Changing a Nanobody Against a DUF951 Domain-Containing Protein, Trial by Trial

The target is a DUF951 domain-containing protein from Bacillota.

Target sequence: MTSYQLDDIVQLKKPHACGANAWRIIRMGMDIRIKCQSCGHSVLIPRSRFERLLRKVLVPSGSQDGAGE

Starting binder, a nanobody, with residues numbered sequentially along the chain: QVQLVESGGGLVQAGGSLRLSCGASGTSISRYAMGWYRQASGKQRELVASIITVGITNYADSVKGRFTISRDNAKNTVYLQMNSLKPEDTAVYYCKALSATSRSDAEYWGQGTQVTVSS

Backbone model:
Amino acid sequence: MTSYQLDDIVQLKKPHACGANAWRIIRMGMDIRIKCQSCGHSVLIPRSRFERLLRKVLVPSGSQDGAGE
Amino acid sequence: QVQLVESGGGLVQAGGSLRLSCGASGTSISRYAMGWYRQASGKQRELVASIITVGITNYADSVKGRFTISRDNAKNTVYLQMNSLKPEDTAVYYCKALSATSRSDAEYWGQGTQVTVSS
Repeated sequence: MTSYQLDDIVQLKKPHACGANAWRIIRMGMDIRIKCQSCGHSVLIPRSRFERLLRKVLVPSGSQDGAGE
Repeated sequence: QVQLVESGGGLVQAGGSLRLSCGASGTSISRYAMGWYRQASGKQRELVASIITVGITNYADSVKGRFTISRDNAKNTVYLQMNSLKPEDTAVYYCKALSATSRSDAEYWGQGTQVTVSS
């Protein structure tokens, strides 16, 4: 449902054990790898499970580093 | 070579304030998620506060409302303002830089600065 892409920072339905809830999508394929932007812990989860856990995109990748000119 | 150097630690009475600084060299902090961790004697290192590249912050429950993390990209420095200090805040405080993108996975730590809060 929510559109997402590589390097988006997303919020999931549950926070990480460290208390943060800001994850960057660092790999996309059959599985999605996300990395906690607070503590650096990463997990690899099936795409279908990721899509069920995804609450929203906090920061789209296009807005983070001036990917345009 | 990326280096992080903490400063601003010291001895302070309970209820007092300190401001820690983490100066970075060898890179721009604007590309990193920055964090403060602490380790009390005999305990595991724990996250205190973090600020990601776009400015979203996270705090440990034990410091919410008392500590504030901030960054000054122009000075290449991250700060931790610590108010209403308690003896249980006594620890070595470490600065961490995390580059966690699809193209980069790097983690750097400072040497630590001691904070001691006397009752």

Every structure and every outcome described here was computed by a model; none was measured in an experiment.

1. Trial 1 made three changes to the starting binder: Ile52Leu + Leu98Phe + Thr101Ser. Ile52, in CDR2, packed on the target's Gln37. In CDR3, Leu98 packed on the target's Gly40 and Thr101 on its Arg24. The effect of Ile52Leu + Leu98Phe + Thr101Ser on binding was predicted to be negative, so the starting binder remained the running best. The model gave no reliable placement for the new side chains, so the contacts cannot say which change did the harm.

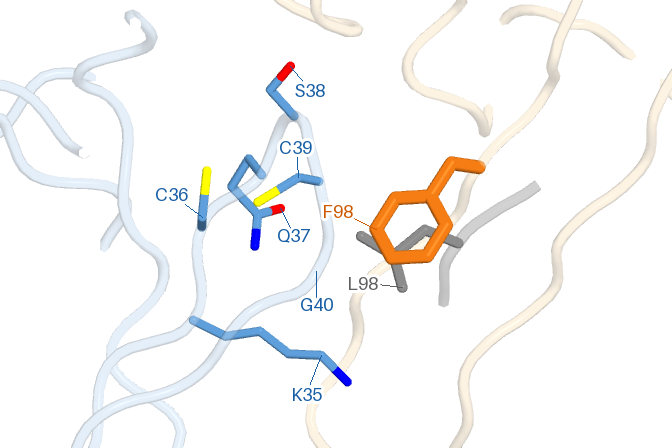
Close-up of Leu98Phe, with the old side chain in gray, the new one in orange and target residues Lys35 to Gly40 in blue. Only one of the repeated predictions is pictured each time, with dashes for its possible hydrogen bonds; some don't hold up in repeat predictions, and the text doesn't count them.

2. Trial 2 tested Arg103Gln in CDR3. Arg103 made only marginal contact with the target's Asp65. For the binder carrying Arg103Gln, the predicted association with the target was on par with the running best, which stayed in place. Gln103 held no lasting contact with the target. The old contact was so slight that there was probably little to lose.

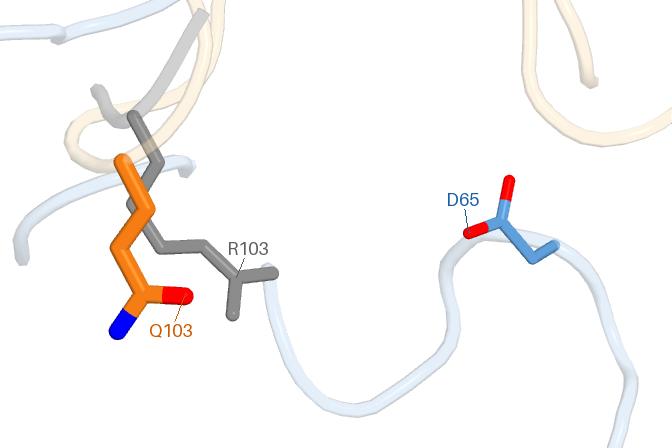
Close-up of Arg103Gln near target residue Asp65.

3. Trial 3 tested Leu98Met alone. As before, Leu98 packed on the target's Gly40. Under Leu98Met, binding to the target was predicted to be essentially unaffected, and the running best was kept. Met98 reached further, packing on the target's Lys35, Gln37 and Gly40, while the binder's Ala100 lost its packing on Lys35. One gain may simply have offset the other.

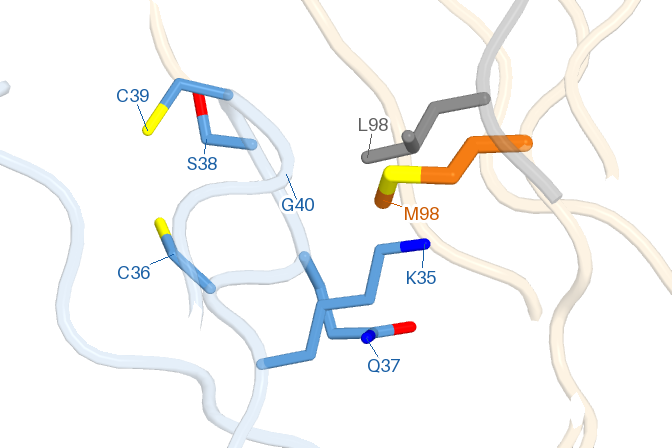
Close-up of Leu98Met among target residues Lys35 to Gly40.

4. Trial 4 tested Asn58Phe in CDR2, where Asn58 packed on the target's Ala20. Introduced into the binder, Asn58Phe gave a predicted affinity that was about the same, so it was not carried forward. Phe58 spread over Ala20, Asn21 and Ala22, as a large aromatic ring can. Elsewhere, however, Ser50 lost its packing on the target's Ser38, and Ser102 lost its packing on Leu6 and its backbone hydrogen bond to Asp7. Those losses may have cancelled the gain.

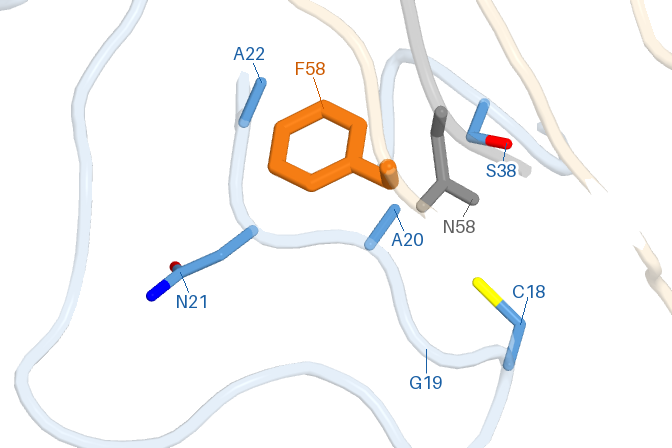
Close-up of Asn58Phe beside target residues Cys18 to Ala22 and Ser38.

5. Trial 5 paired two CDR2 changes, Ser50Leu + Asn58Leu. Ser50 hydrogen-bonded to the target's Ser38 and packed on it; Asn58 packed on Ala20. The binder bearing Ser50Leu + Asn58Leu was predicted to perform like the running best, which did not change. Leu50 still packed on Ser38 but could not hydrogen-bond through its nonpolar side chain, and Leu58 only grazed Asn21 and Ala22. New hydrogen bonds from the binder's Tyr37 and Lys96 to Ser38 may have made up the difference.

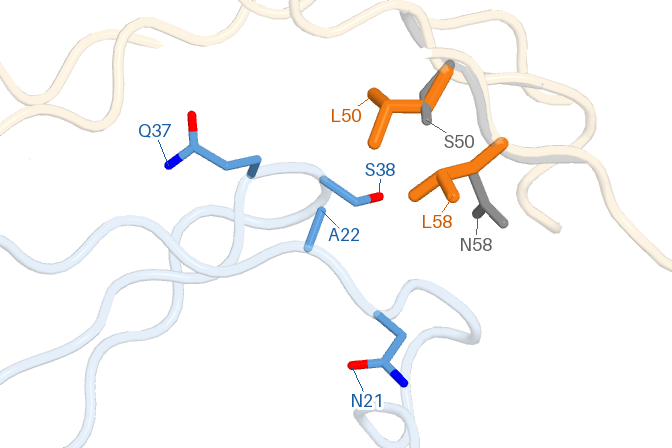
Close-up of Ser50Leu and Asn58Leu near target residues Asn21, Ala22, Gln37 and Ser38, with the old binder laid onto the new pose.

6. Trial 6 brought back Asn58Phe and added a CDR3 change: Asn58Phe + Ser102Ile. Ser102 packed on the target's Leu6 and Ile26 and hydrogen-bonded to Asp7 through both backbone and side chain. The effect of Asn58Phe + Ser102Ile on binding was predicted to be positive, and this binder became the running best. Ile102 gave up the hydrogen bonds but packed on Leu6, Asp7 and Ile26, while Phe58 again covered Ala20, Asn21 and Ala22. A greasy side chain probably suits the nonpolar Leu6 and Ile26. Since Asn58Phe alone had made little difference, the gain came from Ser102Ile or from the pairing.

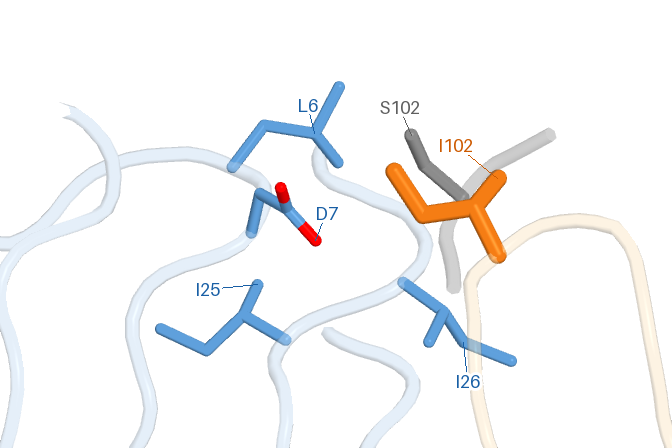
Close-up of Ser102Ile beside target residues Leu6, Asp7, Ile25 and Ile26.

7. Trial 7 tested Ala33Ser in CDR1, where Ala33 only brushed the target's Gln37. For the binder carrying Ala33Ser, the predicted association with the target was favored over the running best, and the change was carried forward. The side chain of Ser33 hydrogen-bonded to the backbone of Gln37. That polar contact, which alanine cannot make, is the likely reason.

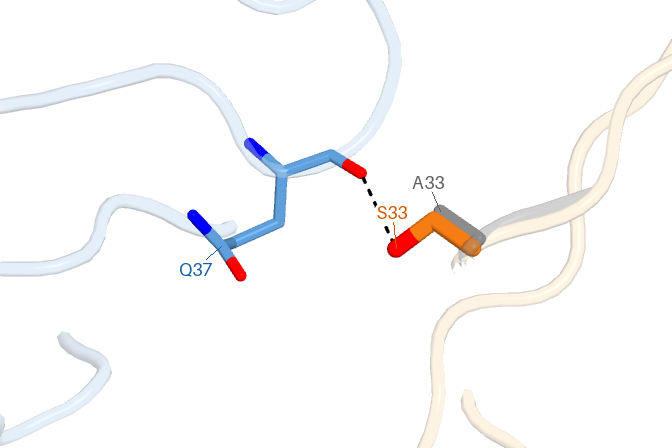
Close-up of Ala33Ser at target residue Gln37.

8. Trial 8 combined Phe58Ile + Leu98Tyr. Phe58 packed on the target's Ala20, Asn21 and Ala22; Leu98 now packed on Ser38, Cys39 and Gly40. Under Phe58Ile + Leu98Tyr, binding to the target was predicted to be far worse, and the running best stood. The modelled pose was too uncertain to read contacts from. Losing the aromatic ring at 58 or adding bulk at 98 could each be to blame.

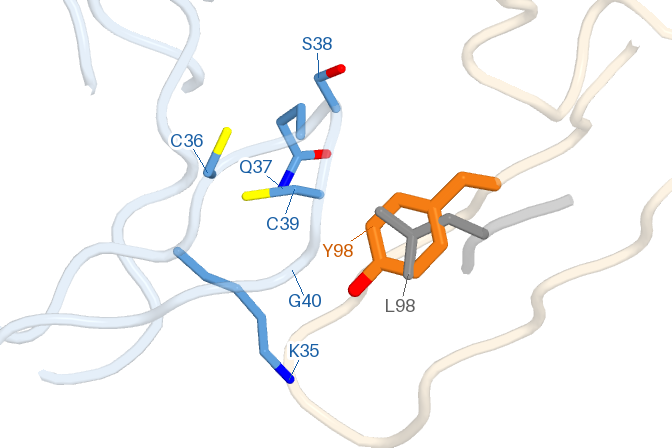
Close-up of Leu98Tyr among target residues Lys35 to Gly40.

9. Trial 9 made three changes, Ser50Asn + Ile56Val + Thr101Asp. Ser50 hydrogen-bonded to the target's Ser38, Ile56 in CDR2 packed on Leu58, and the backbone of Thr101 hydrogen-bonded to Lys35. Introduced into the binder, Ser50Asn + Ile56Val + Thr101Asp gave a predicted affinity that was severely compromised, and none of the three was kept. A negative charge near Lys35 might have been expected to help, yet the set failed in the prediction. With no dependable pose, the cause stays open.

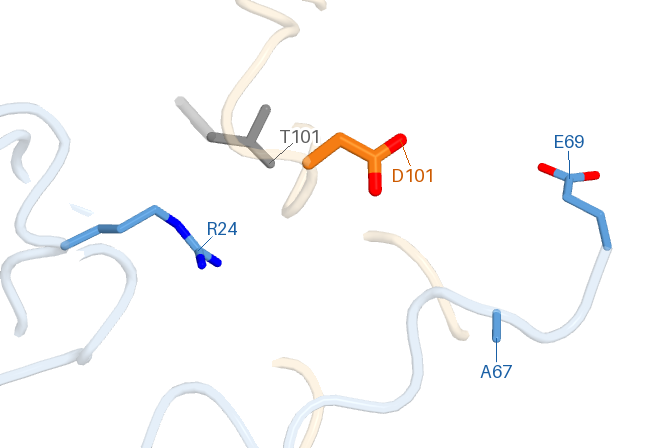
Close-up of Thr101Asp near target residues Arg24, Ala67 and Glu69.

10. Trial 10 tried Thr53Met + Leu98Tyr + Thr101Trp. Thr53, in CDR2, had no lasting contact with the target; Leu98 and Thr101 kept the contacts already described. The binder bearing Thr53Met + Leu98Tyr + Thr101Trp was predicted to underperform the running best by a wide margin, so the running best was unchanged. Again the model could not place the new side chains with confidence. All three are larger than those they replaced, and crowding is a plausible but unproven reason.

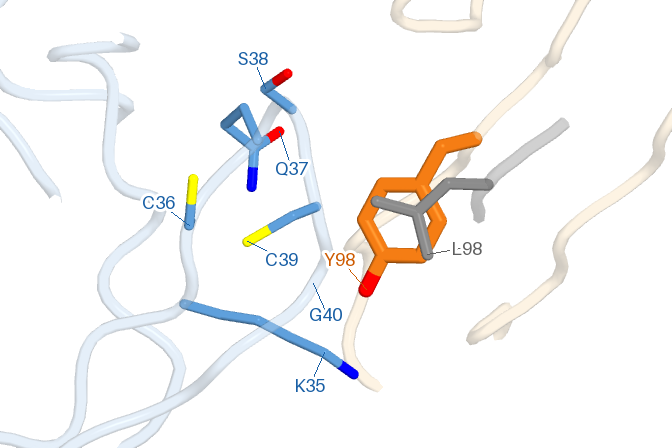
Close-up of Leu98Tyr, from the triple change, among target residues Lys35 to Gly40.

11. Trial 11 paired Arg31Gly in CDR1 with Phe58Arg in CDR2. Arg31 had no steady contact with the target, whereas Phe58 packed on Ala20, Asn21 and Ala22. The effect of Arg31Gly + Phe58Arg on binding was predicted to be strongly negative, and neither change was kept. No trustworthy pose emerged. Swapping an aromatic ring for a charged side chain beside two alanines is the likelier fault, though the pair was never separated.

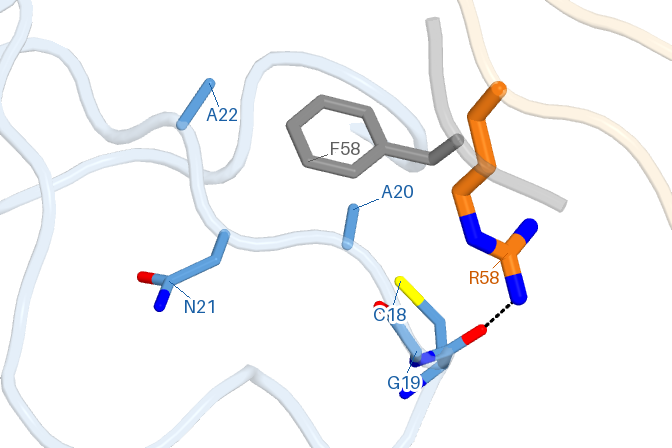
Close-up of Phe58Arg beside target residues Cys18 to Ala22.

12. Trial 12 retested Leu98Met, now in the improved binder, where Leu98 packed on the target's Ser38, Cys39 and Gly40. For the binder carrying Leu98Met, the predicted association with the target was disfavored relative to the running best, which was retained. Met98 kept all three contacts and added Gln37, so the contacts do not explain the drop.

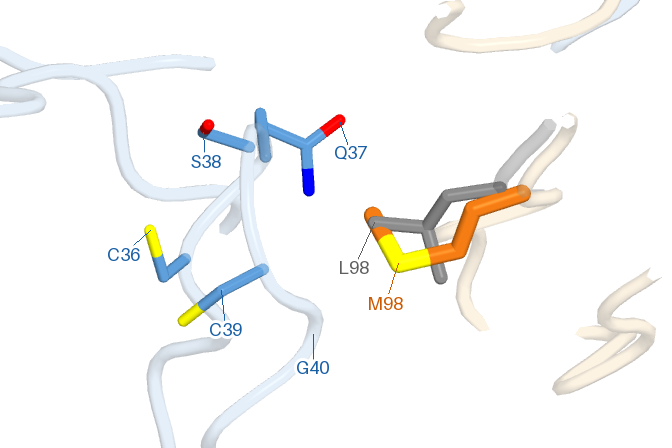
Close-up of Leu98Met among target residues Cys36 to Gly40.

13. Trial 13 changed two CDR3 neighbors, Thr101Gly + Ile102Tyr. The backbone of Thr101 hydrogen-bonded to the target's Lys35, and Ile102 packed on Leu6, Asp7 and Ile26. Under Thr101Gly + Ile102Tyr, binding to the target was predicted to be worse, and the running best held. Gly101 scarcely met Arg24, and Tyr102 lost Leu6. The binder's Ala100 also lost its packing on Lys35 and its backbone hydrogen bond to Gln37. These combined losses probably account for the result.

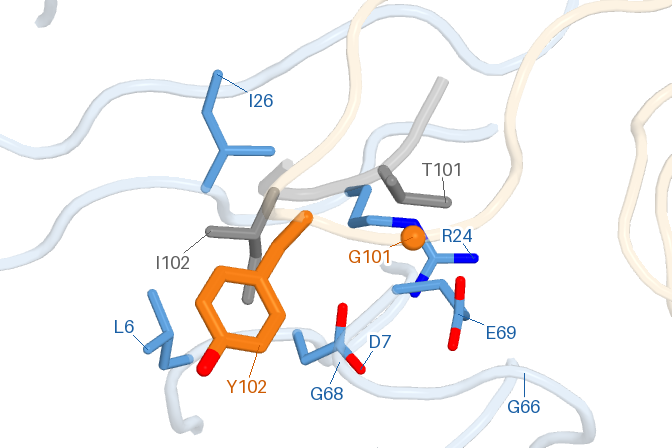
Close-up of Thr101Gly and Ile102Tyr near target residues Leu6, Asp7, Arg24, Ile26, Gly66, Gly68 and Glu69.

14. Trial 14 altered three CDR2 positions: Thr53Ile + Val54Gly + Ile56Tyr. Thr53 had no lasting contact, Val54 packed on the target's Val59, and Ile56 packed on Leu58. Introduced into the binder, Thr53Ile + Val54Gly + Ile56Tyr gave a predicted affinity that was improved, and all three changes were carried forward. Tyr56 packed on Leu58 and Val59 and hydrogen-bonded to the backbone of Leu58. Ile53 lightly touched Ile9, Arg24 and Val59, and Gly54 kept only a faint contact with Val59. Tyrosine's mix of aromatic surface and polar group probably helped, but the trio was not split.

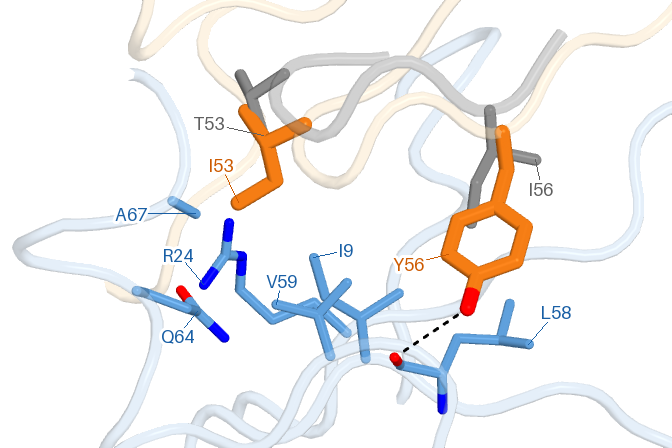
Close-up of Thr53Ile and Ile56Tyr near target residues Ile9, Arg24, Leu58, Val59, Gln64 and Ala67.

15. Trial 15 tested Thr101Asn + Ile102Tyr, at the same two positions as trial 13 and with the same starting contacts. The binder bearing Thr101Asn + Ile102Tyr was predicted to underperform the running best, which remained as it was. Tyr102 kept its packing on Leu6, Asp7 and Ile26, but Asn101 found no stable contact. Ala100 again lost its packing on Lys35 and its backbone hydrogen bond to Gln37, a disturbance shared with trial 13 and a likely contributor.

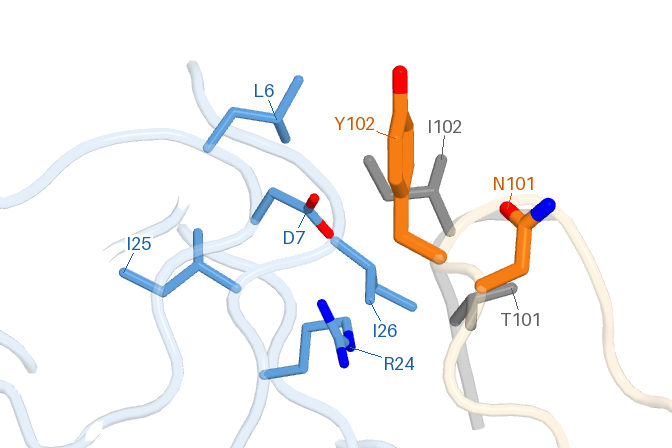
Close-up of Thr101Asn and Ile102Tyr near target residues Leu6, Asp7, Arg24, Ile25 and Ile26.

16. Trial 16 joined three CDR3 changes, Leu98Met + Arg103Gln + Ala106Pro. Leu98 packed on the target's Ser38, Cys39 and Gly40; Arg103 and Ala106 had no steady contact. The effect of Leu98Met + Arg103Gln + Ala106Pro on binding was predicted to be positive, and this binder became the running best. Met98 kept the same three contacts. Gln103 packed on and hydrogen-bonded to Arg33, and its backbone hydrogen-bonded to Lys35. An uncharged side chain probably sits more easily beside Arg33 than arginine would. Still, neither Leu98Met nor Arg103Gln had helped alone in earlier binders, and Pro106, which touched nothing, was never tested by itself.

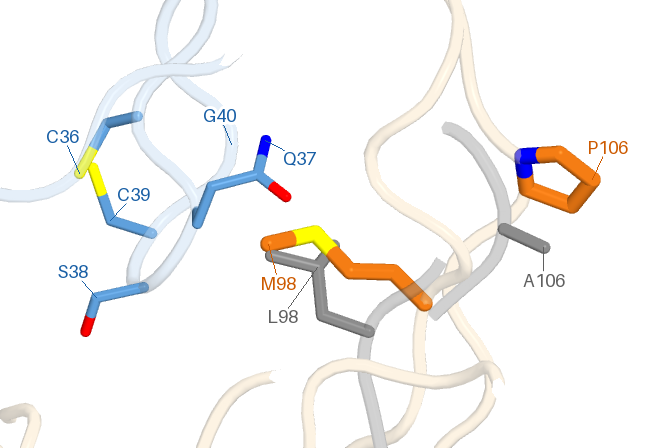
Close-up of Leu98Met and Ala106Pro near target residues Cys36 to Gly40.

17. Trial 17 made three changes, Tyr56Leu + Ala100Ser + Thr101Ser. Tyr56 packed on the target's Leu58 and Val59 and hydrogen-bonded to the backbone of Leu58. Ala100 packed on Gln37, with backbone hydrogen bonds to Arg24 and Gln37, and Thr101 packed on Arg24. For the binder carrying Tyr56Leu + Ala100Ser + Thr101Ser, the predicted association with the target was strongly disfavored relative to the running best, which was kept. Leu56 still packed but lost the hydrogen bond, a likely part of the cost. Ser100 gained a hydrogen bond to Arg24, which evidently did not make up for it.

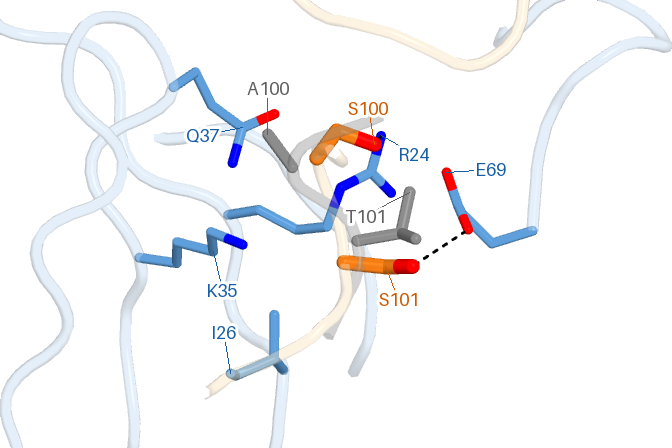
Close-up of Ala100Ser and Thr101Ser near target residues Arg24, Ile26, Lys35, Gln37 and Glu69.

18. Trial 18 tested Ser33Ile in CDR1, where the side chain of Ser33 hydrogen-bonded to the backbone of the target's Gln37. Under Ser33Ile, binding to the target was predicted to be far worse, and the change was dropped. Ile33 packed on Gln37 but could not replace the hydrogen bond. Contacts from Ser50 to Ser38, Ile53 to Ile9 and Ala100 to Gln37 also disappeared, perhaps because the bulkier side chain disturbed its surroundings.

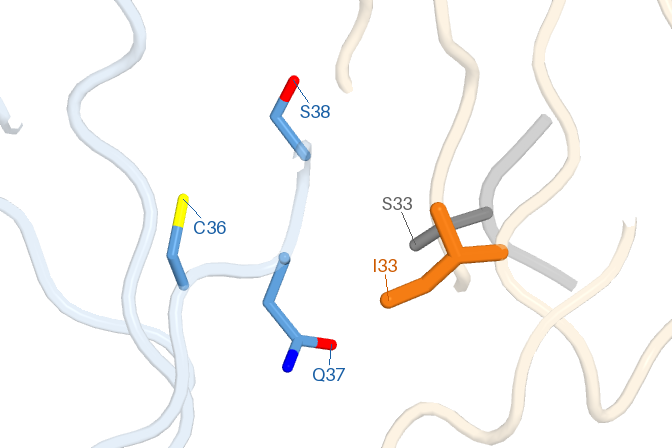
Close-up of Ser33Ile near target residues Cys36, Gln37 and Ser38.

The overall best design was the binder from trial 16, predicted to bind far better than the starting one.

Final binder sequence: QVQLVESGGGLVQAGGSLRLSCGASGTSISRYSMGWYRQASGKQRELVASIIIGGYTFYADSVKGRFTISRDNAKNTVYLQMNSLKPEDTAVYYCKAMSATIQSDPEYWGQGTQVTVSS

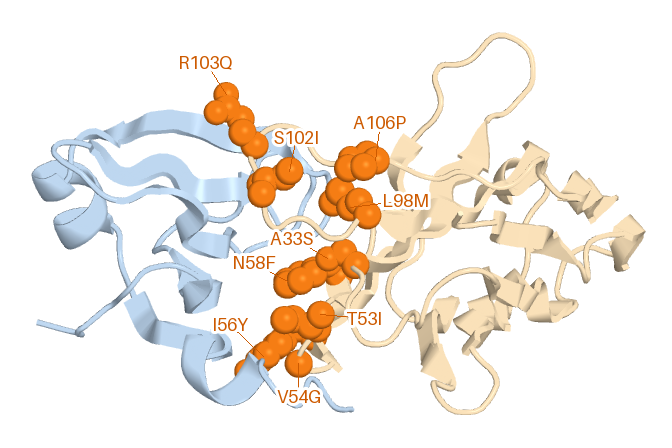
The whole final complex, with the target in pale blue, the binder in pale orange and the side chains that differ from the start as orange spheres.

What does this target want from a binder? The predictions favor a small hydroxyl side chain at position 33, the clearest lesson here: serine beat both alanine and isoleucine in single changes, probably by hydrogen-bonding to the backbone of Gln37.

In CDR2, they favor aromatic residues at 56 and 58. Tyr56 covers Leu58 and Val59 and adds a hydrogen bond, while Phe58 covers Ala20 to Ala22. Phe58 alone was neutral, however, and the other evidence at both positions comes from combined changes. Ser50 supplies a useful hydrogen bond to Ser38, though leucine was tolerated there alongside Asn58Leu.

In CDR3, position 98 favors a flexible, nonpolar side chain. Leucine and methionine both served, depending on the rest of the binder, while sets containing phenylalanine or tyrosine fared badly. Position 102 favors isoleucine for packing near Leu6 and Ile26; both pairs containing tyrosine lost ground. Thr101 is best left alone, since every set that changed it was predicted to be worse. Gln103 looks useful beside Arg33, but only as part of a set. Lys96 and Asp105 were never varied; the salt bridge from Asp105 to Lys35 is a reason to keep it.

The predictions advise against bulk at 33, charge at 58 and large aromatic rings at 98. They also caution against counting contacts alone: Met98 once gained a contact and still fared worse.